# A helical minibinder against a Chloroflexota cyclic nucleotide-binding domain-containing protein

Target sequence: MNLNTYGDYARGVFFLLSGRARVESHTLAVYTVNQTVGITRGELVFHSGHVLRVFEQVDFVARLIRKYSYELIYGGETQWWYDSMPHPNVPELQSTHPHHKHVPPDIKHHRIPAPEMSFTRPNLPFLIEEVERLAR

Starting binder sequence: SKKKLKLYKRQLKALKINAKAFKSYIKNLKASKNVDKEEIEGVKAAVAGVKGQDSGIDFSKEDGGDDALAELKAMKSEIQSDIAELEEELRKL

Folding the sequences together gives this model.
């Protein structure tokens, strides 16, 4: 993942999408809020009927992901989501703080560590592969 | 169907945002006097990605109301004009 410029960031996102046979289509917008901050927002639609909702905010000066939310939907129901909202007072989440994954049962409140997520490495390649494994 | 046409519209809206963001980015690069060859090659690759996104949105075989398809065709025509401008700005870089 290259976060030196918006151009490098956007190129990485579009290149990733061009190589995925199980991704049927997408609505991803990759844009800037200002010269420092970029956003990727939208959905990837898989041939299986899975939909991955993406929100990713990046910082081109710090060269990292500031925050994110990635939600998997199937049959109109949320299957899981990852987000980076800090929960510093939850001991079970400290090993991957602030990265965590919401999973059933009680998906809104059931959070587990997410060692696969990063602020310095791309998340979308892992997420696409995770959805592709479910779609098999 | 209406669900498919709504999806195409969302795809076209995202593509329009992407094309405008790249056009703005290239204009800012042109205002800068210190653009290196690697950055130019990176921009060329990103523009190819936007063109690929455009060609991947194909509703030529869809049945729909005349107004719904006309709106999609108008949106795509406008975006293709934006992409042509983007390519022209890239050539001047």
């Amino acid at each position: 993942m290259n976060l030196n410029t918006y151009g490098d960031y956007a190129r990485g996102v579009f290149f990733l999408l061009s190589g995925r046979a199980r991704v049927e289509s997408h609505t991803l917008a990759v844009y800037t809020v200002n010269q420092t901050v970029g956003i990727t927002r939208g959905e990837l639609v898989f041939h299986s009927g899975h939909v991955l909702r993406v929100f990713e905010q990046v910082d081109f000066v710090a060269r990292l992901i500031r925050k994110y939310s990635y939600e998997l939907i199937y049959g109109g129901e949320t299957q899981w989501w990852y987000d980076s909202m800090p929960h510093p007072n939850v001991p079970e989440l400290q090993s991957t703080h602030p990265h965590h994954k919401h999973v059933p049962p009680d998906i809104k409140h059931h959070r587990i560590p997410a060692p696969e997520m990063s602020f310095t490495r791309p998340n979308l390649p892992f997420l696409i592969e995770e959805v592709e494994r479910l779609a098999r | 169907s209406k669900k498919k046409l709504k999806l195409y519209k969302r795809q076209l809206k995202a593509l329009k945002i992407n094309a405008k963001a790249f056009k703005s980015y290239i204009k800012n690069l042109k205002a800068s006097k210190n653009v290196d060859k690697e950055e130019i090659e990176g921009v060329k690759a990103a523009v190819a990605g936007v063109k690929g996104q455009d060609s991947g949105i194909d509703f030529s075989k869809e049945d729909g109301g005349d107004d719904a398809l006309a709106e999609l065709k108008a949106m795509k025509s406008e975006i293709q004009s934006d992409i042509a401008e983007l390519e022209e700005e890239l050539r001047k870089l």

The target is a cyclic nucleotide-binding domain-containing protein from unclassified Chloroflexota, and the sequence shown may be just one domain of it. The site has a helical part (Tyr6, Gly7, Asp8, Ala10, Arg11 and Phe14, preceded by the loop residue Thr5) and a stretch of strand and loop running from Ser25 to Thr32, joined by the strand residues Glu43 and Val45. All structures and binding outcomes here are computed, and none has experimental support.

The 93-residue binder meets this site with two helices. On helix 1, Arg10 forms a salt bridge with target Glu43, while Ala14, Ile17 and Asn18 follow the target from Thr27 to Tyr31. Further along, binder Ala21, Phe22 and Tyr25 gather around target Tyr6. On helix 2, Ala45 rests against target Arg11 and Gln53 against target His26. Each mutant is made from the best design so far and compared with it.

## Helix 1 along Ala29, Tyr31 and Tyr6 of the target

In mutant A21S, predicted binding is enhanced. Binder Ala21 sits against target Tyr6 and Tyr31. Serine keeps both contacts and adds hydrogen bonds to Tyr6 and the backbone of target Thr32, so the gain plausibly comes from a small hydroxyl finding partners without needing much room. Elsewhere, binder Glu39, Ala46 and Val50 come against target Thr5, Ala10 and Phe14 respectively, while binder Tyr25 loses its hydrogen bond to Thr5 and its contact with Gly7. A21S is carried forward.

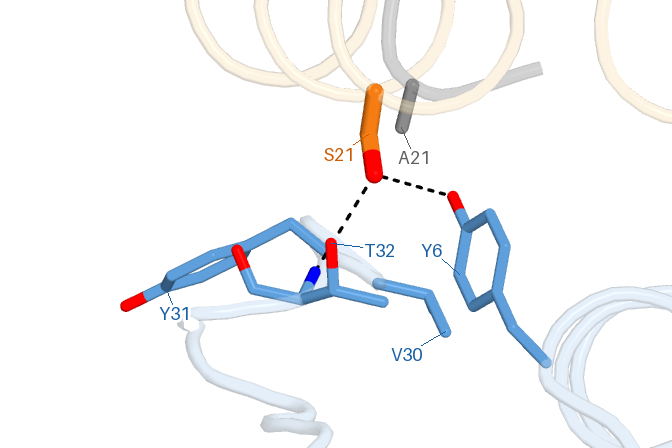
A21S beside target Tyr6, Val30, Tyr31 and Thr32, with the old side chain gray, the new one orange and target residues blue. Only one of the repeated predictions is pictured each time, with dashes for its possible hydrogen bonds; only those that persist from model to model count as bonds in the text.

Once A14F is introduced, the predicted interaction weakens sharply. Binder Ala14 lies against target Thr27 and Ala29, but with phenylalanine there the binder cannot be placed reliably on the target. The helix probably runs too close to the target here to admit a ring.

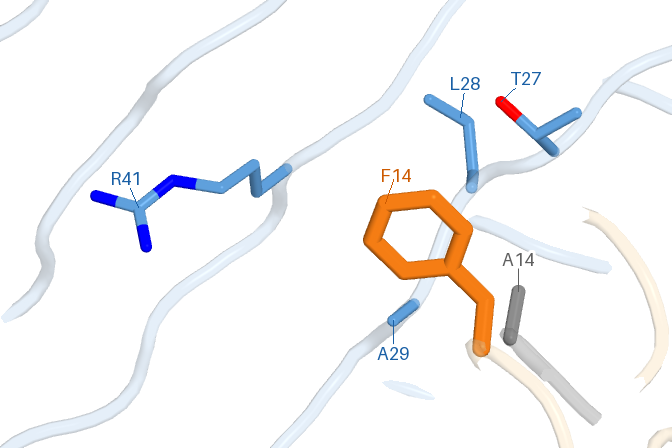
A14F with target Thr27, Leu28, Ala29 and Arg41.

If I17V is applied, binding is expected to fall steeply. Valine still touches target Ala29 and Tyr31, as binder Ile17 does, although binder Ala46 loses contact with target Ala10. The shorter side chain may cover this nonpolar patch less fully, but the contacts alone do not explain so large a drop.

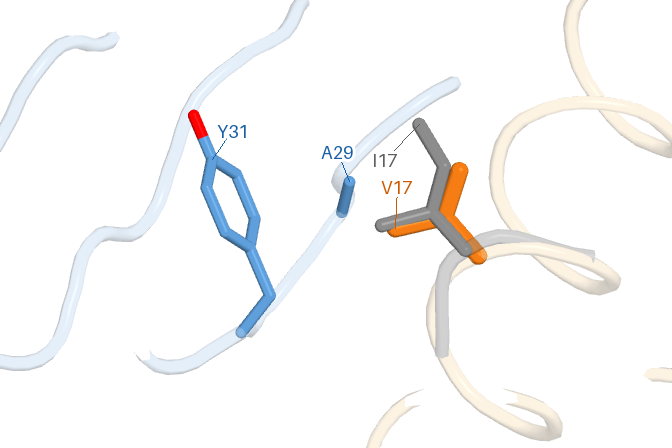
I17V with target Ala29 and Tyr31.

Mutant A14S has greatly diminished predicted binding. Alanine's fit against target Thr27 and Ala29 gives way to an uncertain binding mode. Serine is barely larger, so bulk cannot be the only concern at this position. A hydroxyl may be poorly accommodated in a snug nonpolar contact, and serine also favors a helix less than alanine does.

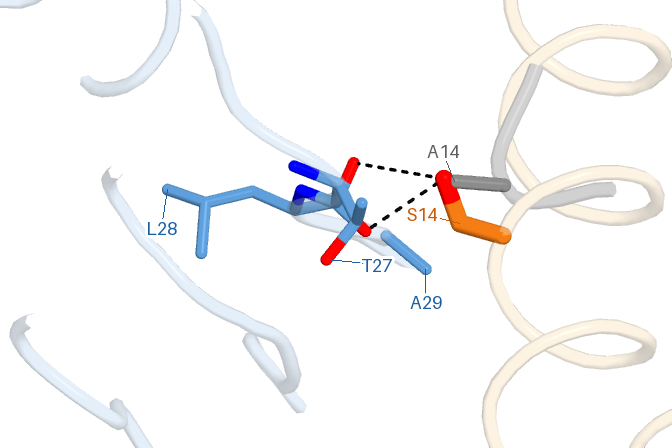
A14S with target Thr27, Leu28 and Ala29.

With F22Y introduced, the modelled interaction becomes much weaker. Tyrosine meets target Tyr6 and Ala10 just as binder Phe22 does, but the contact between binder Ala46 and Ala10 is lost. The added hydroxyl gains no hydrogen bond to the target and may crowd a space suited to a plain ring.

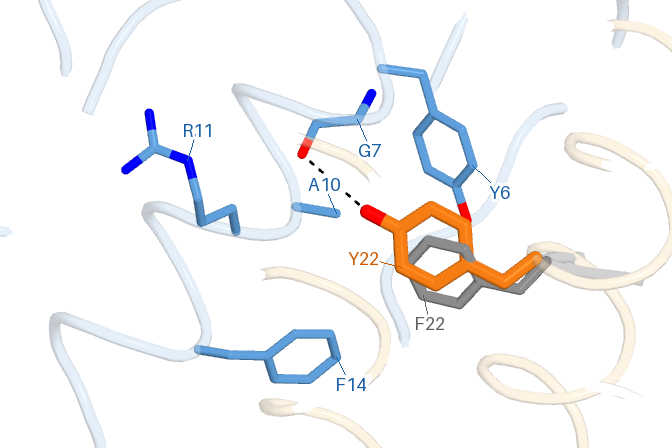
F22Y with target Tyr6, Gly7, Ala10, Arg11 and Phe14.

Applying S21R sends predicted binding far down. Binder Ser21 fits between target Tyr6 and Tyr31 and hydrogen bonds to Tyr6 and the Thr32 backbone, whereas the arginine mutant has no dependable docked arrangement. A site that takes alanine or serine probably has no space for a long, charged side chain.

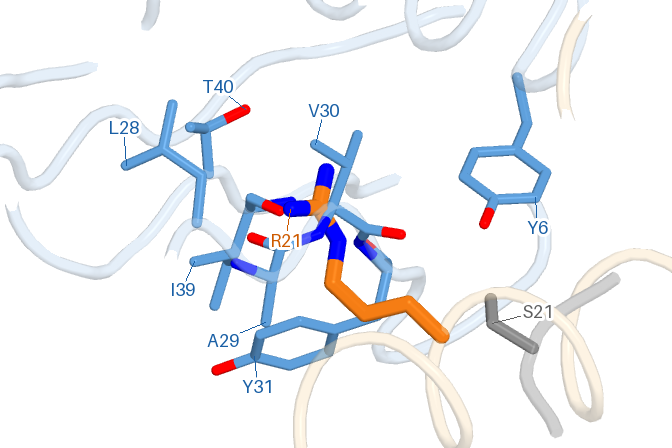
S21R laid onto the earlier design's pose, with target Tyr6, Ala29, Val30 and Tyr31 among the residues drawn.

## The target's His26 to Tyr31 stretch

In mutant Q53N, predicted binding is diminished. Gln53 on binder helix 2 lies against target His26, while asparagine only grazes His26 and Phe14. The amide is retained on a side chain one carbon shorter, which suggests that reach matters here.

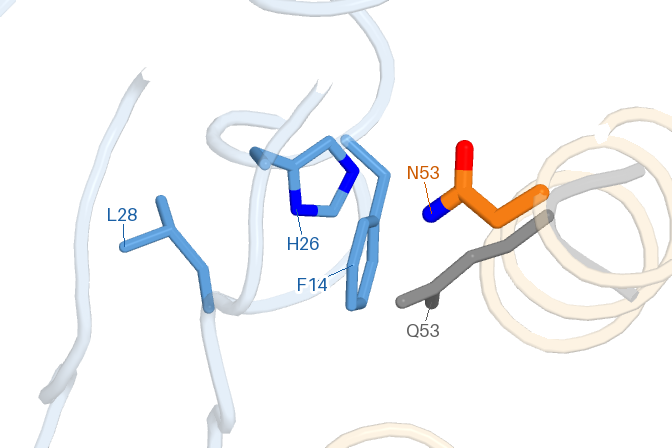
Q53N with target Phe14, His26 and Leu28.

Once A14I is introduced, the computed interaction weakens severely. No credible complex emerges to replace the one in which binder Ala14 meets target Thr27 and Ala29. Isoleucine is nonpolar, but it branches right next to the backbone. Taken with the phenylalanine and serine mutants, this points to a position that needs both small size and nonpolar character.

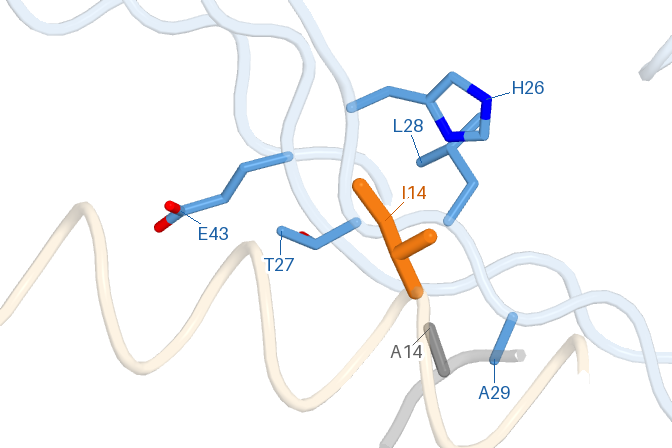
A14I laid onto the earlier design's pose, with target His26, Thr27, Leu28, Ala29 and Glu43.

If N18A is applied, predicted binding drops a long way. Binder Asn18 hydrogen bonds to the backbone of target Leu28 and Val30 and touches Ala29; with alanine, the binder's placement becomes unreliable. An asparagine amide can both donate and accept hydrogen bonds, which suits exposed backbone and likely holds helix 1 in register. A methyl group can do neither.

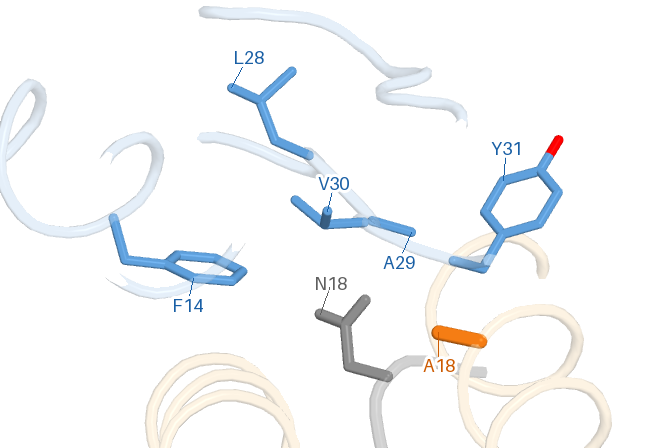
N18A with target Phe14, Leu28, Ala29, Val30 and Tyr31.

Mutant I17R shows heavily diminished binding in the prediction. Arginine keeps isoleucine's contacts with target Ala29 and Tyr31 but gains no salt bridge, and binder Ser21 loses its packing against target Tyr6. Since valine also reaches the same partners and fares badly, the patch seems to favor isoleucine's particular size and nonpolar shape.

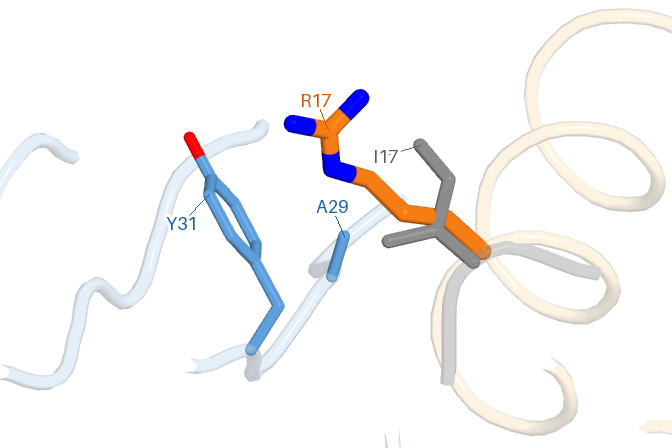
I17R with target Ala29 and Tyr31.

## The target helix and the strand at Glu24

Once G42A is introduced, the predicted interaction strengthens. Gly42 on binder helix 2 only skims target Gly7, Asp8 and Arg11, whereas alanine makes a definite contact with Asp8. The methyl group probably fills a small gap, and replacing glycine may also steady the helix. The best design so far now carries A21S and G42A.

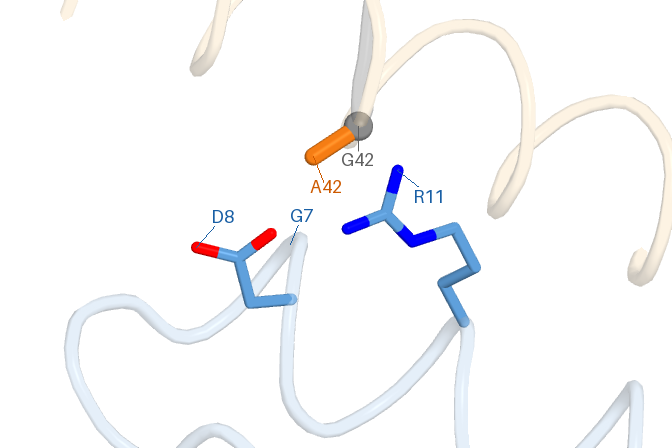
G42A with target Gly7, Asp8 and Arg11.

If F22V is applied, binding is expected to go down sharply. Binder Phe22 spans target Tyr6 and Ala10, and the valine mutant finds no trustworthy position on the target. Valine likely leaves much of the ring's space empty. Together with the tyrosine result, this suggests a close fit to phenylalanine itself.

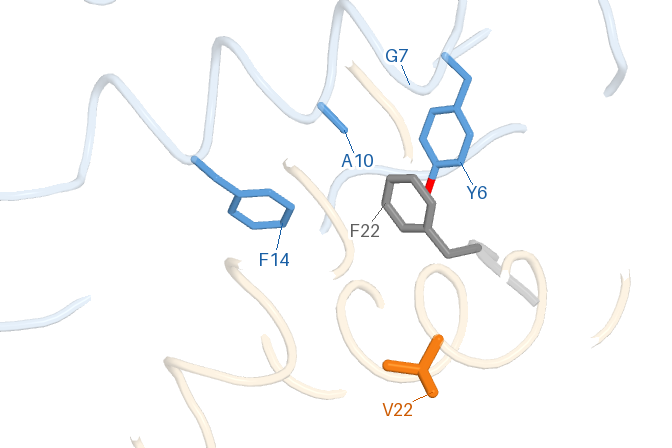
F22V laid onto the earlier design's pose, with target Tyr6, Gly7, Ala10 and Phe14.

In mutant L7R, predicted binding is about preserved. Leu7 on binder helix 1 brushes target Ser25, Thr27 and Val45, and arginine instead forms a salt bridge with target Glu24. At the edge of an interface, water competes for both charges, which may be why the new pair brings no clear benefit. The mutation is not kept.

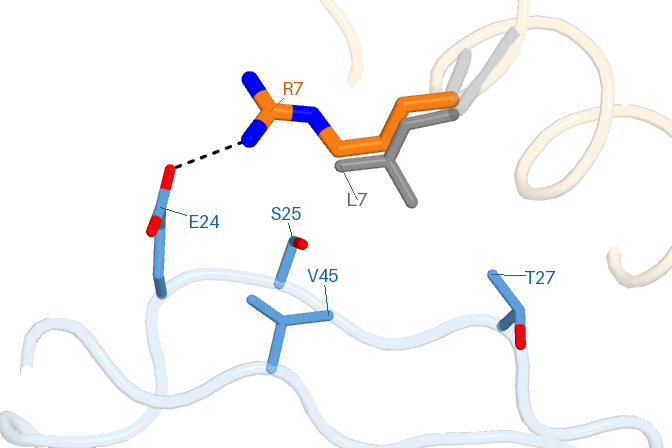
L7R with target Glu24, Ser25, Thr27 and Val45.

With A46W introduced, the modelled interaction weakens greatly. Ala46 on binder helix 2 touches target Ala10 and Arg11; tryptophan gives these up for Phe14. Binder Tyr25 regains target Gly7, but binder Ser21 loses its hydrogen bonds to Tyr6 and Thr32, and binder Glu39 leaves Thr5. Such scattered changes suggest that the large ring pushes the binder out of position.

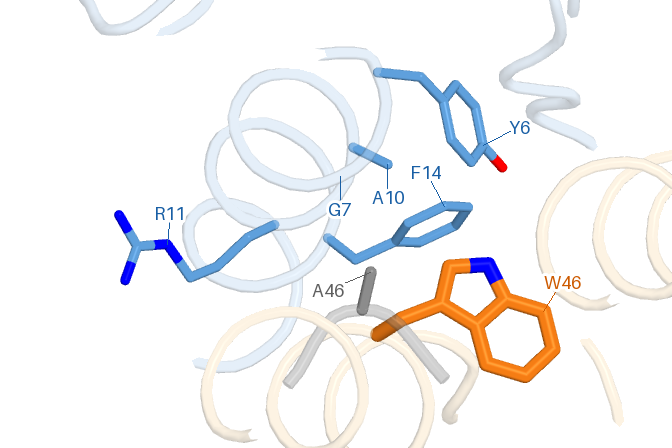
A46W with target Tyr6, Gly7, Ala10, Arg11 and Phe14.

If A46V is applied, predicted binding goes up. Valine keeps alanine's contacts with target Ala10 and Arg11 and also reaches Phe14, apparently filling a hollow that tryptophan overfills. Binder Phe22 and Tyr25 settle against target Gly7, and binder Glu39 gains a hydrogen bond to Thr5. In exchange, binder Ser21 loses its bond to the Thr32 backbone and binder Ala42 its contact with Asp8. A46V joins A21S and G42A in the best design so far.

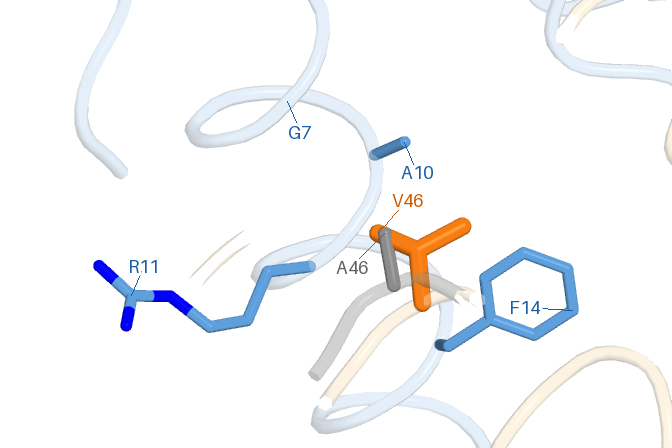
A46V with target Gly7, Ala10, Arg11 and Phe14.

## Positions along both binder helices

Mutant Q53T has strongly diminished predicted binding. Binder Gln53 now lies against both Phe14 and His26 of the target, and threonine makes only glancing contact with either. Binder Ala42 also loses the contact it now has with target Gly7. As with asparagine, the side chain appears too short to bridge the gap.

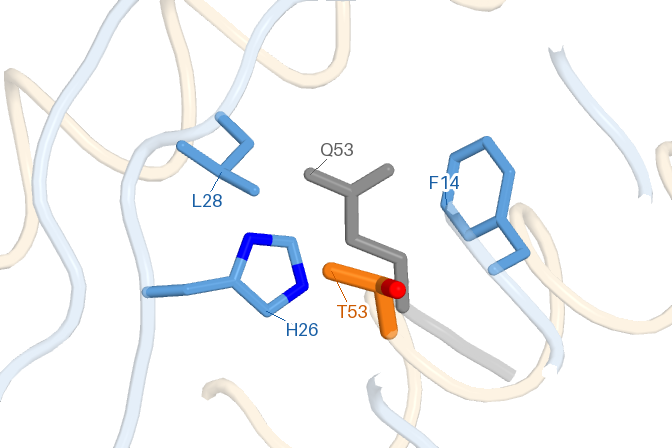
Q53T with target Phe14, His26 and Leu28.

Once S24N is introduced, the predicted interaction persists essentially unaltered. Neither serine nor asparagine at this position on binder helix 1 makes a lasting contact with the target, so there is little for the exchange to affect. Ser24 stays.

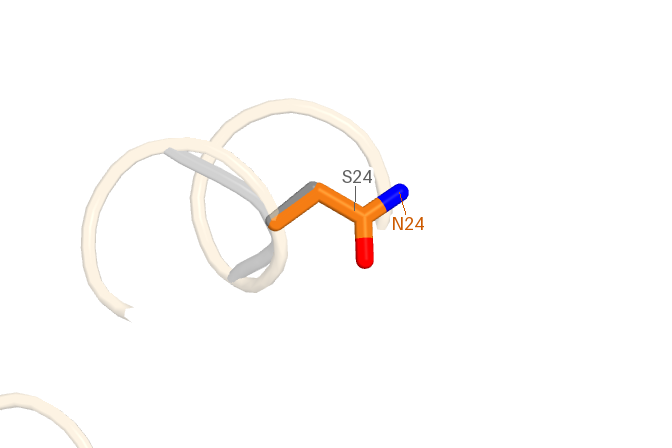
S24N, with no target residue close enough to be drawn.

If E39K is applied, binding is expected to stay roughly flat. Glu39 on binder helix 2 touches and hydrogen bonds to target Thr5, but sits near the like charge of target Asp8. Lysine removes that repulsion, yet hardly reaches Thr5 and forms no salt bridge with Asp8. The loss and the relief may cancel, and Glu39 is retained.

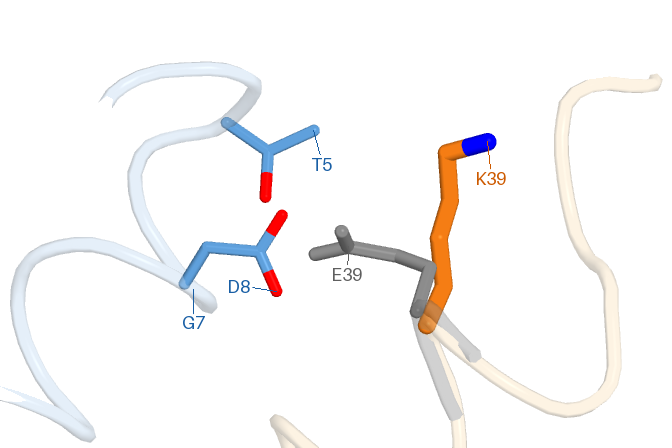
E39K with target Thr5, Gly7 and Asp8.

In mutant V43M, predicted binding is greatly diminished. Val43 on binder helix 2 has no stable target contact, and methionine merely grazes target Gly7. Binder Ser21 recovers its bond to the Thr32 backbone, but binder Phe22 and Tyr25 both lose Gly7, and binder Glu39 loses its hydrogen bond to Thr5. The longer side chain may disturb how the two binder helices sit around the start of the target helix. Val43 stays.

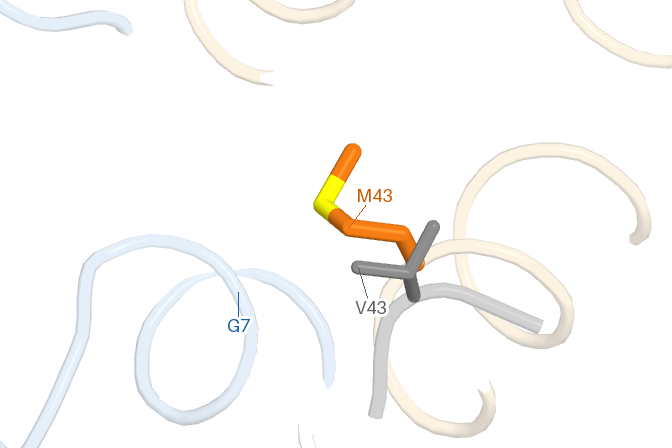
V43M with target Gly7.

## The whole interface

The best design overall carries A21S, G42A and A46V. Its predicted binding is far better than that of the starting design, and its interface is modelled with confidence.

Final binder sequence: SKKKLKLYKRQLKALKINAKSFKSYIKNLKASKNVDKEEIEAVKAVVAGVKGQDSGIDFSKEDGGDDALAELKAMKSEIQSDIAELEEELRKL

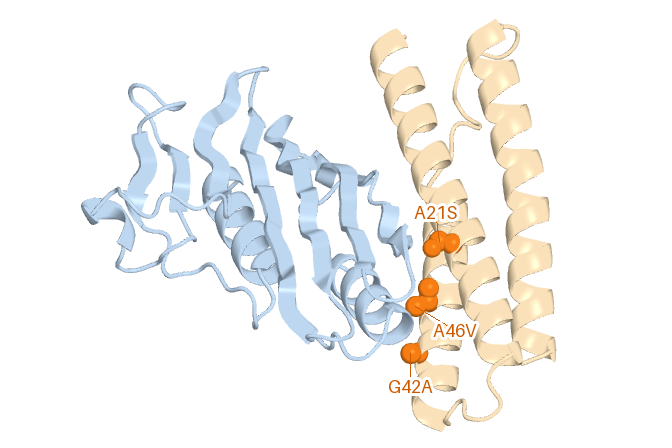
The final complex, with the target pale blue, the binder pale orange and the side chains that differ from the start as orange spheres.

On binder helix 1, the predictions favor alanine at 14 against target Thr27 and Ala29, isoleucine at 17 over Ala29 and Tyr31, and asparagine at 18 to bond with the Leu28 and Val30 backbone. Position 21 suits a small hydroxyl that can bond to target Tyr6, and position 22 a plain phenylalanine ring against Tyr6 and Gly7. Binder Arg10 and Tyr25 also contribute contacts, though neither is tested by mutation.

On helix 2, the predictions favor modest nonpolar side chains facing the target helix: alanine at 42 near Gly7, and valine at 46 against Ala10, Arg11 and Phe14. Position 53 appears to need glutamine's length to reach target Phe14 and His26. Binder Ala45 and Val50 add contacts with Arg11 and Phe14 respectively, and binder Glu38 pairs with Arg11, all likewise untested.

The predictions argue against bulk at binder positions 14, 21 and 46, against shorter side chains at 17, 18, 22 and 53, against a hydroxyl at 14 or 22, and against arginine at 17. Methionine at 43 is also disfavored, even though the valine it replaces makes no steady target contact. The changes tried at 7, 24 and 39 make little computed difference, so this target appears to reward a close fit in the center of the site more than added charge at its edge.